Side-chain requirements of a minibinder against a Sagittula AIG2-like protein

The starting design is a helical minibinder of 66 residues, modelled against a gamma-glutamylcyclotransferase AIG2-like domain-containing protein from Sagittula. All structures and binding effects described here are computed, and none has been measured.

Target sequence: MFFFGYGSLVNAATHAHAPCLPATVRGWRRTWVATPQRPLCYLSVVRDPAGQVEGAIAPVPDGDWAALDLREAAYTRHDATAEVIHDSEAEQIAIYAVPPEHSGVPGQDNPILLSYLDTVIGGFLHLHGRAGAEAFFATTSGWEASVLNDRAAPRYPRSIAPTQEVLDLIDESLSSLGSRIVMAE

Starting design: SDWAEELEEIIEKLEENPSQEEAEELLEEFIKIYREYKKTGEDEELLEKFYEEFKELIAKYYFYES

In silico complex, binder last:
Amino acid sequence: MFFFGYGSLVNAATHAHAPCLPATVRGWRRTWVATPQRPLCYLSVVRDPAGQVEGAIAPVPDGDWAALDLREAAYTRHDATAEVIHDSEAEQIAIYAVPPEHSGVPGQDNPILLSYLDTVIGGFLHLHGRAGAEAFFATTSGWEASVLNDRAAPRYPRSIAPTQEVLDLIDESLSSLGSRIVMAE
Amino acid sequence: SDWAEELEEIIEKLEENPSQEEAEELLEEFIKIYREYKKTGEDEELLEKFYEEFKELIAKYYFYES
């Protein structure tokens, strides 16, 4: 049993599942969504027959999903075994997605946490290289959401301090996208 | 049963809206007990009831784990 991660789960420093290996899932598209649970964007995926999402797979020992399902409580687990391209021993792979009934279009009141994005991009840079980190921005939708700059006091609980390379890449990419950045208080 | 009382106490603590750190500690305690008693098959329906209740309460503490 393996999970497929496409956000913070790509960053091996955020969890204890090892080894964390690069992989791609077909038939899904990555997007920011607004949820009823918090006034923030959550990163998610939606079904898209033409879509493809780079990410990571890692083992879930003995198929014991109990702890991970609690940590992914805002998401629903789906079988993705046939959809993931990987070079591993995985026989069954699952992906987490925010339920459609809890997935809204991001507005100005549902910002993306910059400390979360720092963590995600650090993971992609490590696992997929610079091209993969750049592709994260190109293959994710929902960038009309504001970005809340909480770097001085990270609000994402599993945040990983960004390297200078991560900082530069994110700042360049957000500037190219025309993202609205708001400073956290 | 002792485990049912332990899980009930954990849920009551979570209902008191603890800090992020405290909630994460409660998750670790909850899952340790859950795993222990899941193996036994003892009163599986009650155990799963507690699991679903805990999951509902913990959701506001875990929001970028994809």

The binder's second and third helices lie against a short target helix, with binder residues L27, Y51, F54, K55 and I58 gathered around target L70. Nearby, binder R35 forms a salt bridge with target D64. The binder's C-terminal tail extends the interface: its F63 and Y64 rest against target Y42 and L113, and its S66 makes backbone hydrogen bonds with target Y6 and G7. Each round alters the binder and is compared with the current lead, initially this design.

1. Where F54→P is made, the binder's predicted affinity falls sharply. The phenylalanine, in the third helix, lies against target L70, whereas the variant has no reliable placement on the target. Proline lacks a backbone amide hydrogen, so it probably disturbs the helix as well as removing the aromatic contact.

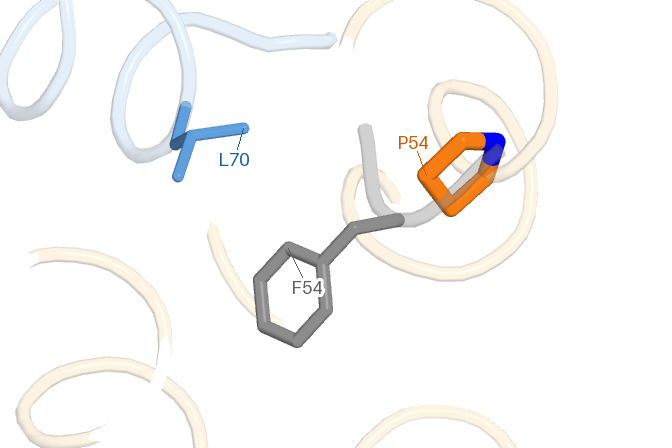
F54→P overlaid on the lead's pose near target L70, with the old side chain gray, the new one orange and target residues blue. Dashes in these pictures mark polar contacts in a single prediction; the text follows the consensus of the predictions, so the two can differ.

2. Introduced together into the second helix, F30→Y and R35→M give a computed affinity that is severely compromised. Binder F30, which only grazes target L70, gains a hydroxyl, while position 35 loses the charge that pairs with target D64. No dependable complex emerges, and the two effects cannot be separated.

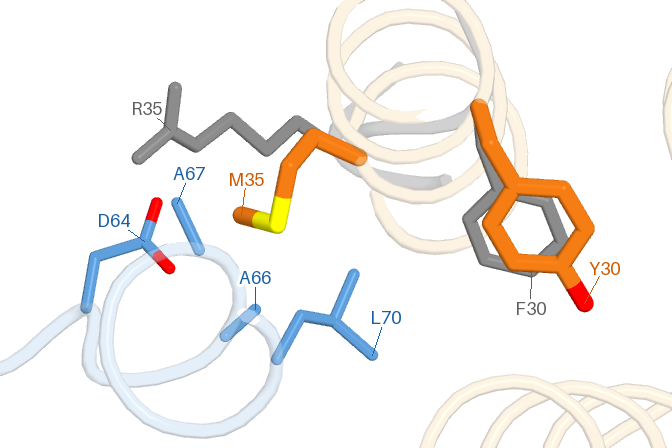
F30→Y and R35→M overlaid on the lead's pose, with target D64, A66, A67 and L70.

3. In the variant carrying I31→Y and F63→L, the binder's modelled hold on the target is much weaker. Binder I31, in the second helix, meets target A66 and A67, and binder F63 covers a patch including target R38, L40 and Y42. Tyrosine may be too bulky against the alanines, but the variant's position is uncertain and this round isolates neither substitution.

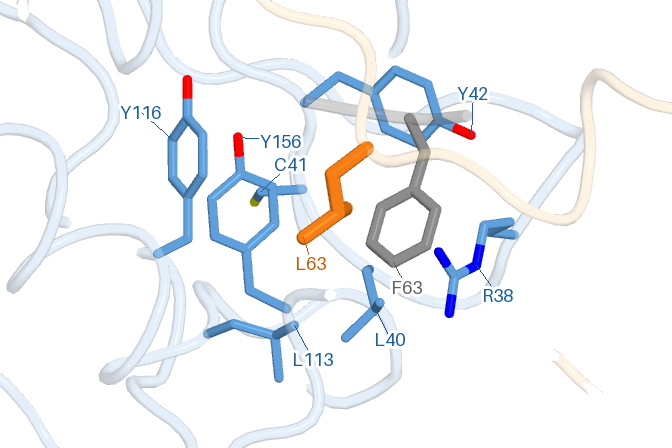
F63→L among target residues including R38, L40, Y42 and L113.

4. For F63→I, predicted binding is steady. Isoleucine keeps the tail's contacts with target R38 and Y42 but gives up those with L40, L113 and P157, suggesting that the ring's wider reach is dispensable. The starting design remains the current lead.

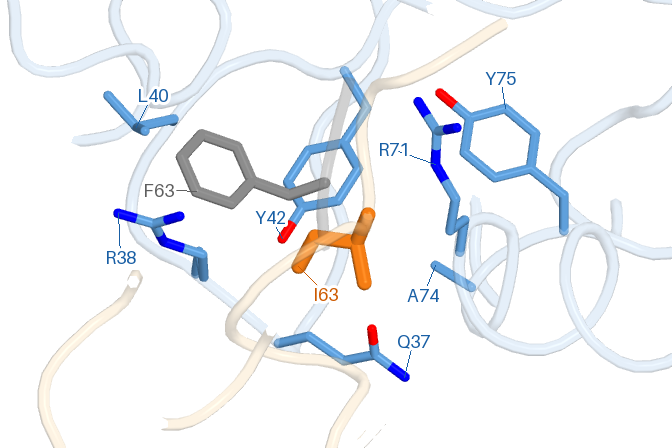
F63→I with neighbouring target residues, including R38, L40 and Y42.

5. Where F54→W is made, expected affinity drops steeply, and no convincing bound arrangement is found. Tryptophan is aromatic and far more compatible with a helix than proline, so the likely difficulty is fitting its larger ring into the space beside target L70.

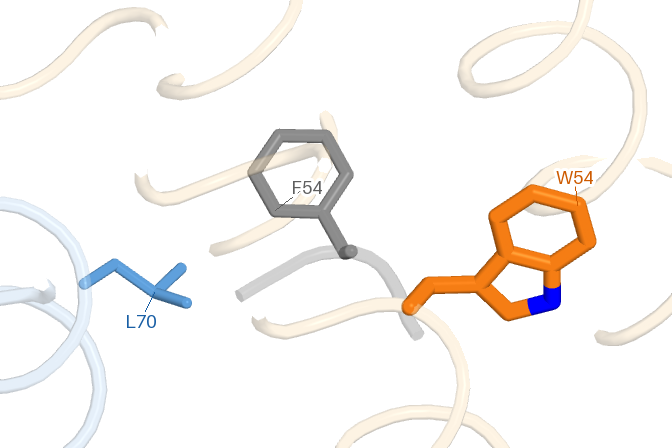
F54→W overlaid on the lead's pose beside target L70.

6. Introduced into the binder, R35→N gives a predicted affinity that is essentially conserved. The salt bridge with target D64 becomes a hydrogen bond to the same residue, so a neutral polar partner appears sufficient. The substitution is not carried forward.

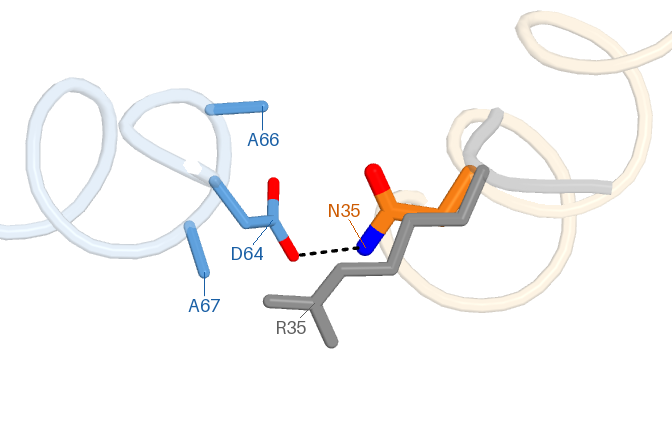
R35→N with target D64, A66 and A67.

7. In the Y51→W variant, the computed hold on the target is far weaker. This third-helix tyrosine lies against target A66 and L70 and hydrogen-bonds to the A66 backbone. Tryptophan lacks the hydroxyl and adds bulk, either of which may explain why the variant cannot be placed with confidence.

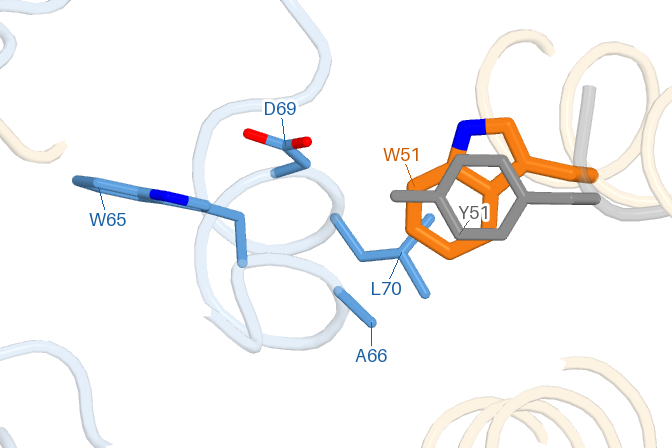
Y51→W with target W65, A66, D69 and L70.

8. For F30→V, modelled binding is much lower, with no well-defined complex. Losing a marginal contact with target L70 hardly accounts for this. The phenylalanine may instead support the packing of the binder's own helices, a role that the small, β-branched valine would fill poorly.

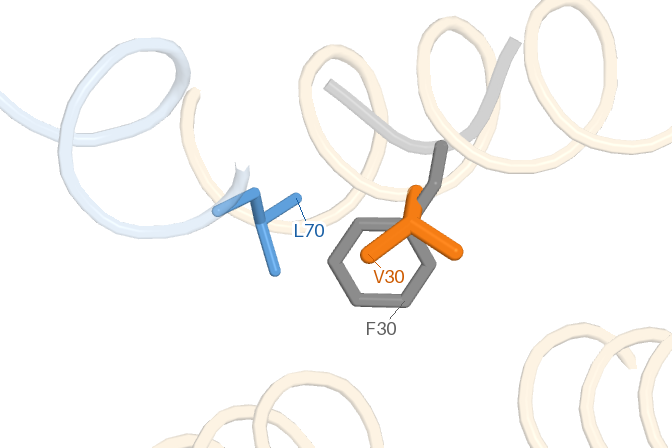
F30→V near target L70.

9. Where L27→V is made, predicted affinity is more or less preserved. The shorter second-helix side chain only brushes target L70, but binder I31 now reaches that leucine, and binder E65 gains a salt bridge with target R71. These adjustments may offset the loss. The current lead is unchanged.

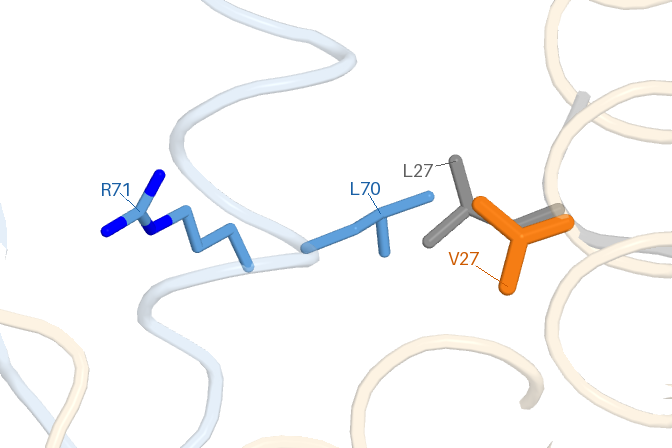
L27→V with target L70 and R71.

10. Introduced into the tail, Y64→M gives an improved computed affinity. The tyrosine's hydrogen bond to the target C41 backbone disappears, as does its packing against target C41 and Y156. Methionine retains target Y42, L113 and Y116, adds L40, and shifts a backbone hydrogen bond from target Y156 to Y116. A flexible nonpolar chain plausibly fits this hydrophobic patch better than a rigid ring. The variant becomes the current lead.

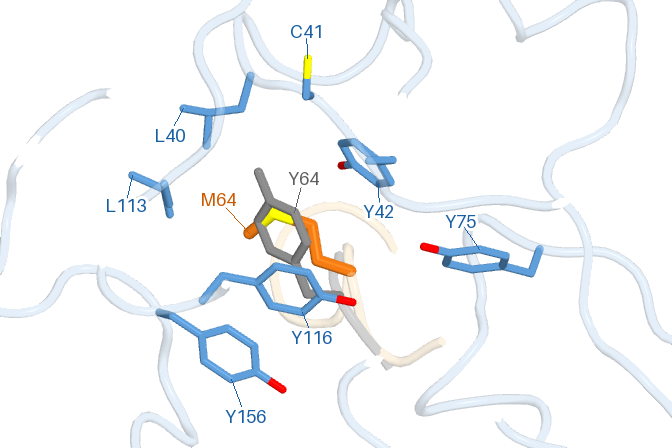
Y64→M among target residues including L40, C41, Y42, L113 and Y116.

11. In the K55→I variant, the binder's predicted hold is greatly weakened and its position becomes uncertain. The third-helix lysine lies across target L70 and A73, presumably through its methylene groups. Isoleucine is hydrophobic, but may be too short and branched to take the same path.

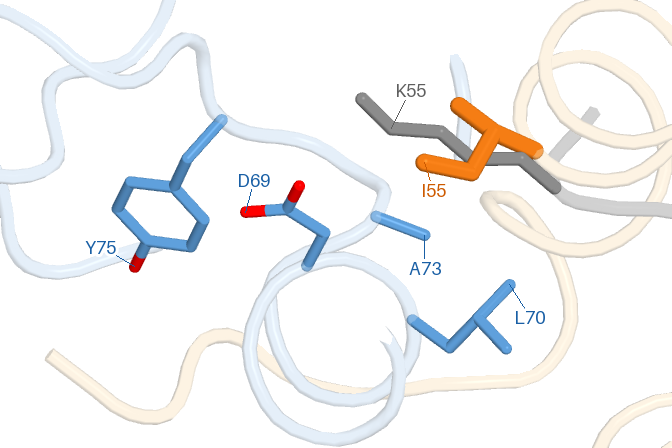
K55→I with target D69, L70, A73 and Y75.

12. For I31→E with F54→Q, expected binding is far lower, and no credible pose remains. Both substitutions put polar groups where the binder meets nonpolar target residues, A66 and A67 for the first and L70 for the second. Burying such groups is probably costly, although the share of each is unknown.

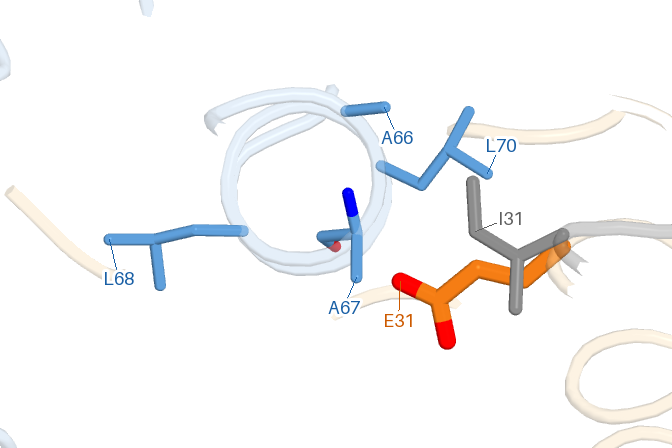
I31→E overlaid on the lead's pose, with target A66, A67, L68 and L70.

13. Where Y51→R and F54→V are made together, modelled affinity declines. Both new side chains still touch target L70, and the arginine also meets target A66, but the hydrogen bond to the A66 backbone is gone. That loss or the smaller side chain at binder position 54 could be responsible. A new salt bridge between binder E28 and target R71 apparently does not compensate.

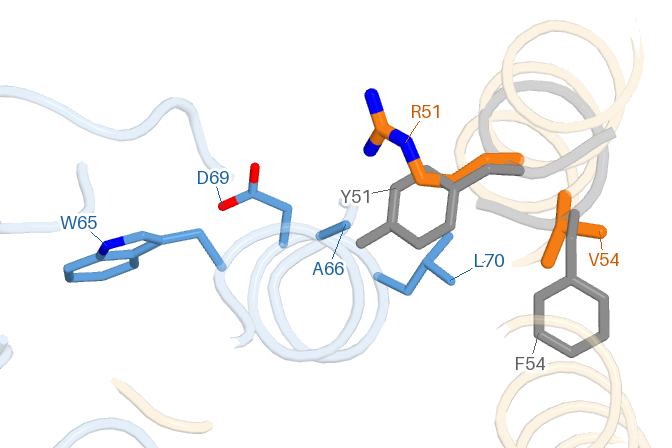
Y51→R and F54→V with target W65, A66, D69 and L70.

14. Introduced alone, F63→L leaves predicted affinity about the same and is not retained. Like isoleucine, leucine keeps target R38 and Y42 while releasing L40. This points to I31→Y as the likelier cause of the loss in round 3, although the current lead now differs by carrying M64.

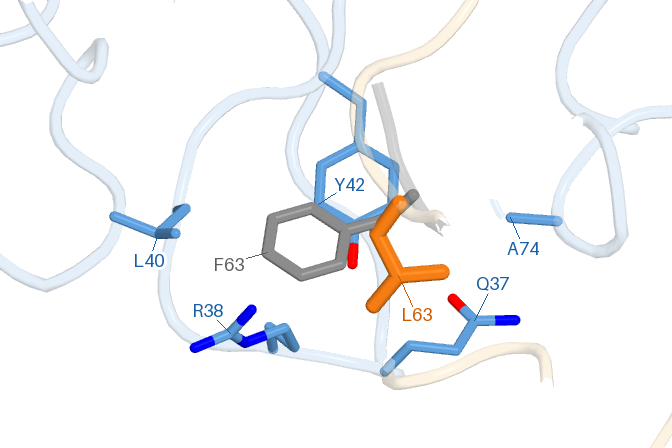
F63→L with target Q37, R38, L40, Y42 and A74.

15. In the F54→H variant, the computed hold is much weaker, without a trustworthy bound structure. Histidine offers target L70 a smaller, more polar ring. Taken with the earlier replacements, this suggests that the position depends on both the size and the hydrophobicity of phenylalanine.

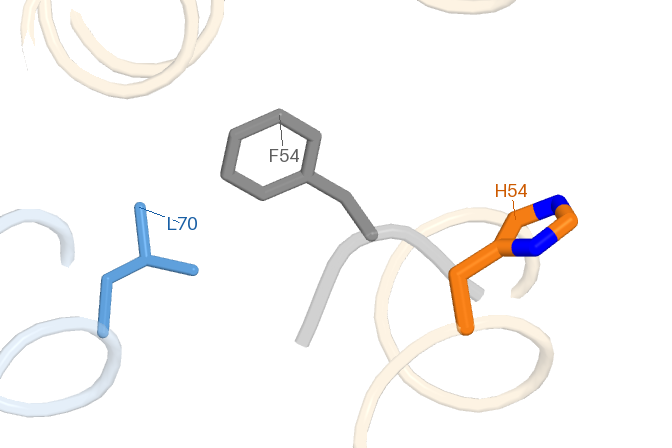
F54→H beside target L70.

16. For I58→L, predicted binding is higher. Both isomers rest on target L70, so that contact alone does not explain the gain. Leucine favors helices more and may seat the third helix and tail better: binder F63 gains contacts with target L113 and Y156, though binder M64 loses target L113. L58 joins M64 in the current lead.

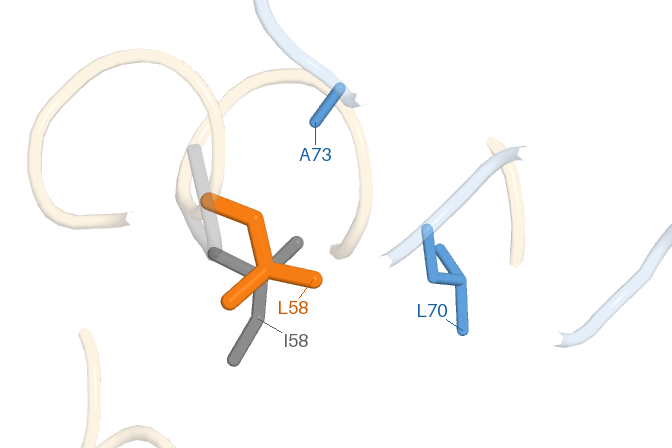
I58→L with target L70 and A73.

17. Where D2→I and E65→R are made together, computed affinity climbs. Binder position 2, in the first helix, has no persistent target contact in either form. In the tail, arginine removes a repulsion with target E72 but trades salt bridges with target R71 and R158 for proximity to their like charges, so local electrostatics do not explain the result. Elsewhere, binder E28 pairs with target R71, binder R35 pairs with target D62, and binder F30 settles against target L70. These gains may contribute, but neither substitution can be credited separately. Both enter the current lead.

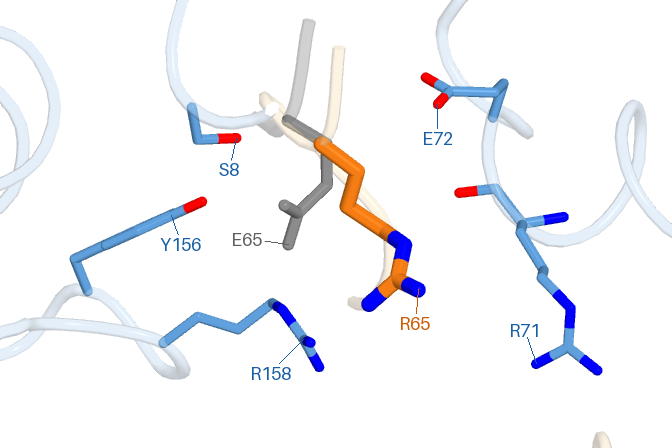
E65→R with target S8, R71, E72, Y156 and R158.

18. Introduced into the tail, Y62→F gives a modelled affinity that is largely conserved. Either ring lies against target R71, which suggests that the hydroxyl contributes little. The current lead keeps its tyrosine.

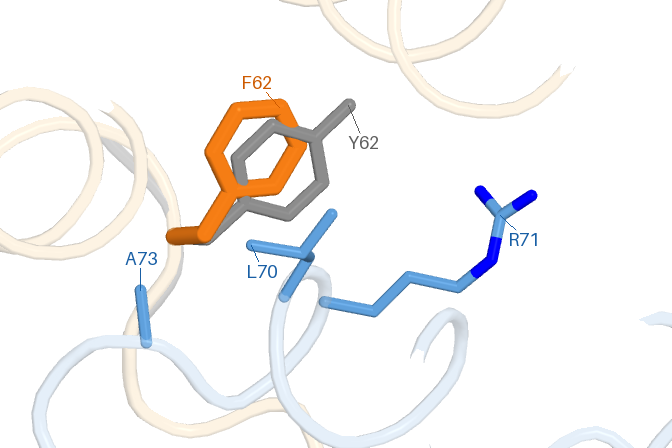
Y62→F with target L70, R71 and A73.

The best design overall is that of round 17. It carries D2→I, I58→L, Y64→M and E65→R, and is predicted to bind far better than the starting design, with a confidently modelled interface.

Final design: SIWAEELEEIIEKLEENPSQEEAEELLEEFIKIYREYKKTGEDEELLEKFYEEFKELLAKYYFMRS

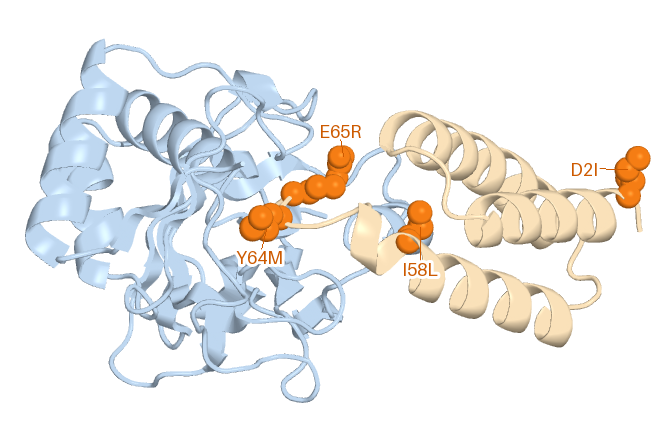
The final complex, with the target pale blue, the binder pale orange and side chains that differ from the start as orange spheres.

The predictions favor a binder that surrounds target A66, A67 and L70 with closely fitted, mostly nonpolar side chains. On the binder, this means isoleucine at 31, a tyrosine at 51 that hydrogen-bonds to the target backbone, the long chain of lysine at 55, and leucine at 58. Phenylalanine is favored at 30 and 54, perhaps partly to support the fold, since F54 is not among the final design's target contacts.

In the tail, which hydrogen-bonds through its backbone to target residues Y6 to L9, the models prefer methionine at binder position 64, against target Y42, L43 and Y116. Arginine at 65 is supported only in combination with isoleucine at 2. The binder has some latitude elsewhere, accepting valine at 27, asparagine at 35, phenylalanine at 62, and leucine or isoleucine at 63. The predictions argue against proline, larger rings or polar groups at 54, tryptophan at 51, and β-branched replacements at 30 and 55. Bulky or charged residues at 31 also appear unfavorable, although that evidence comes only from paired substitutions.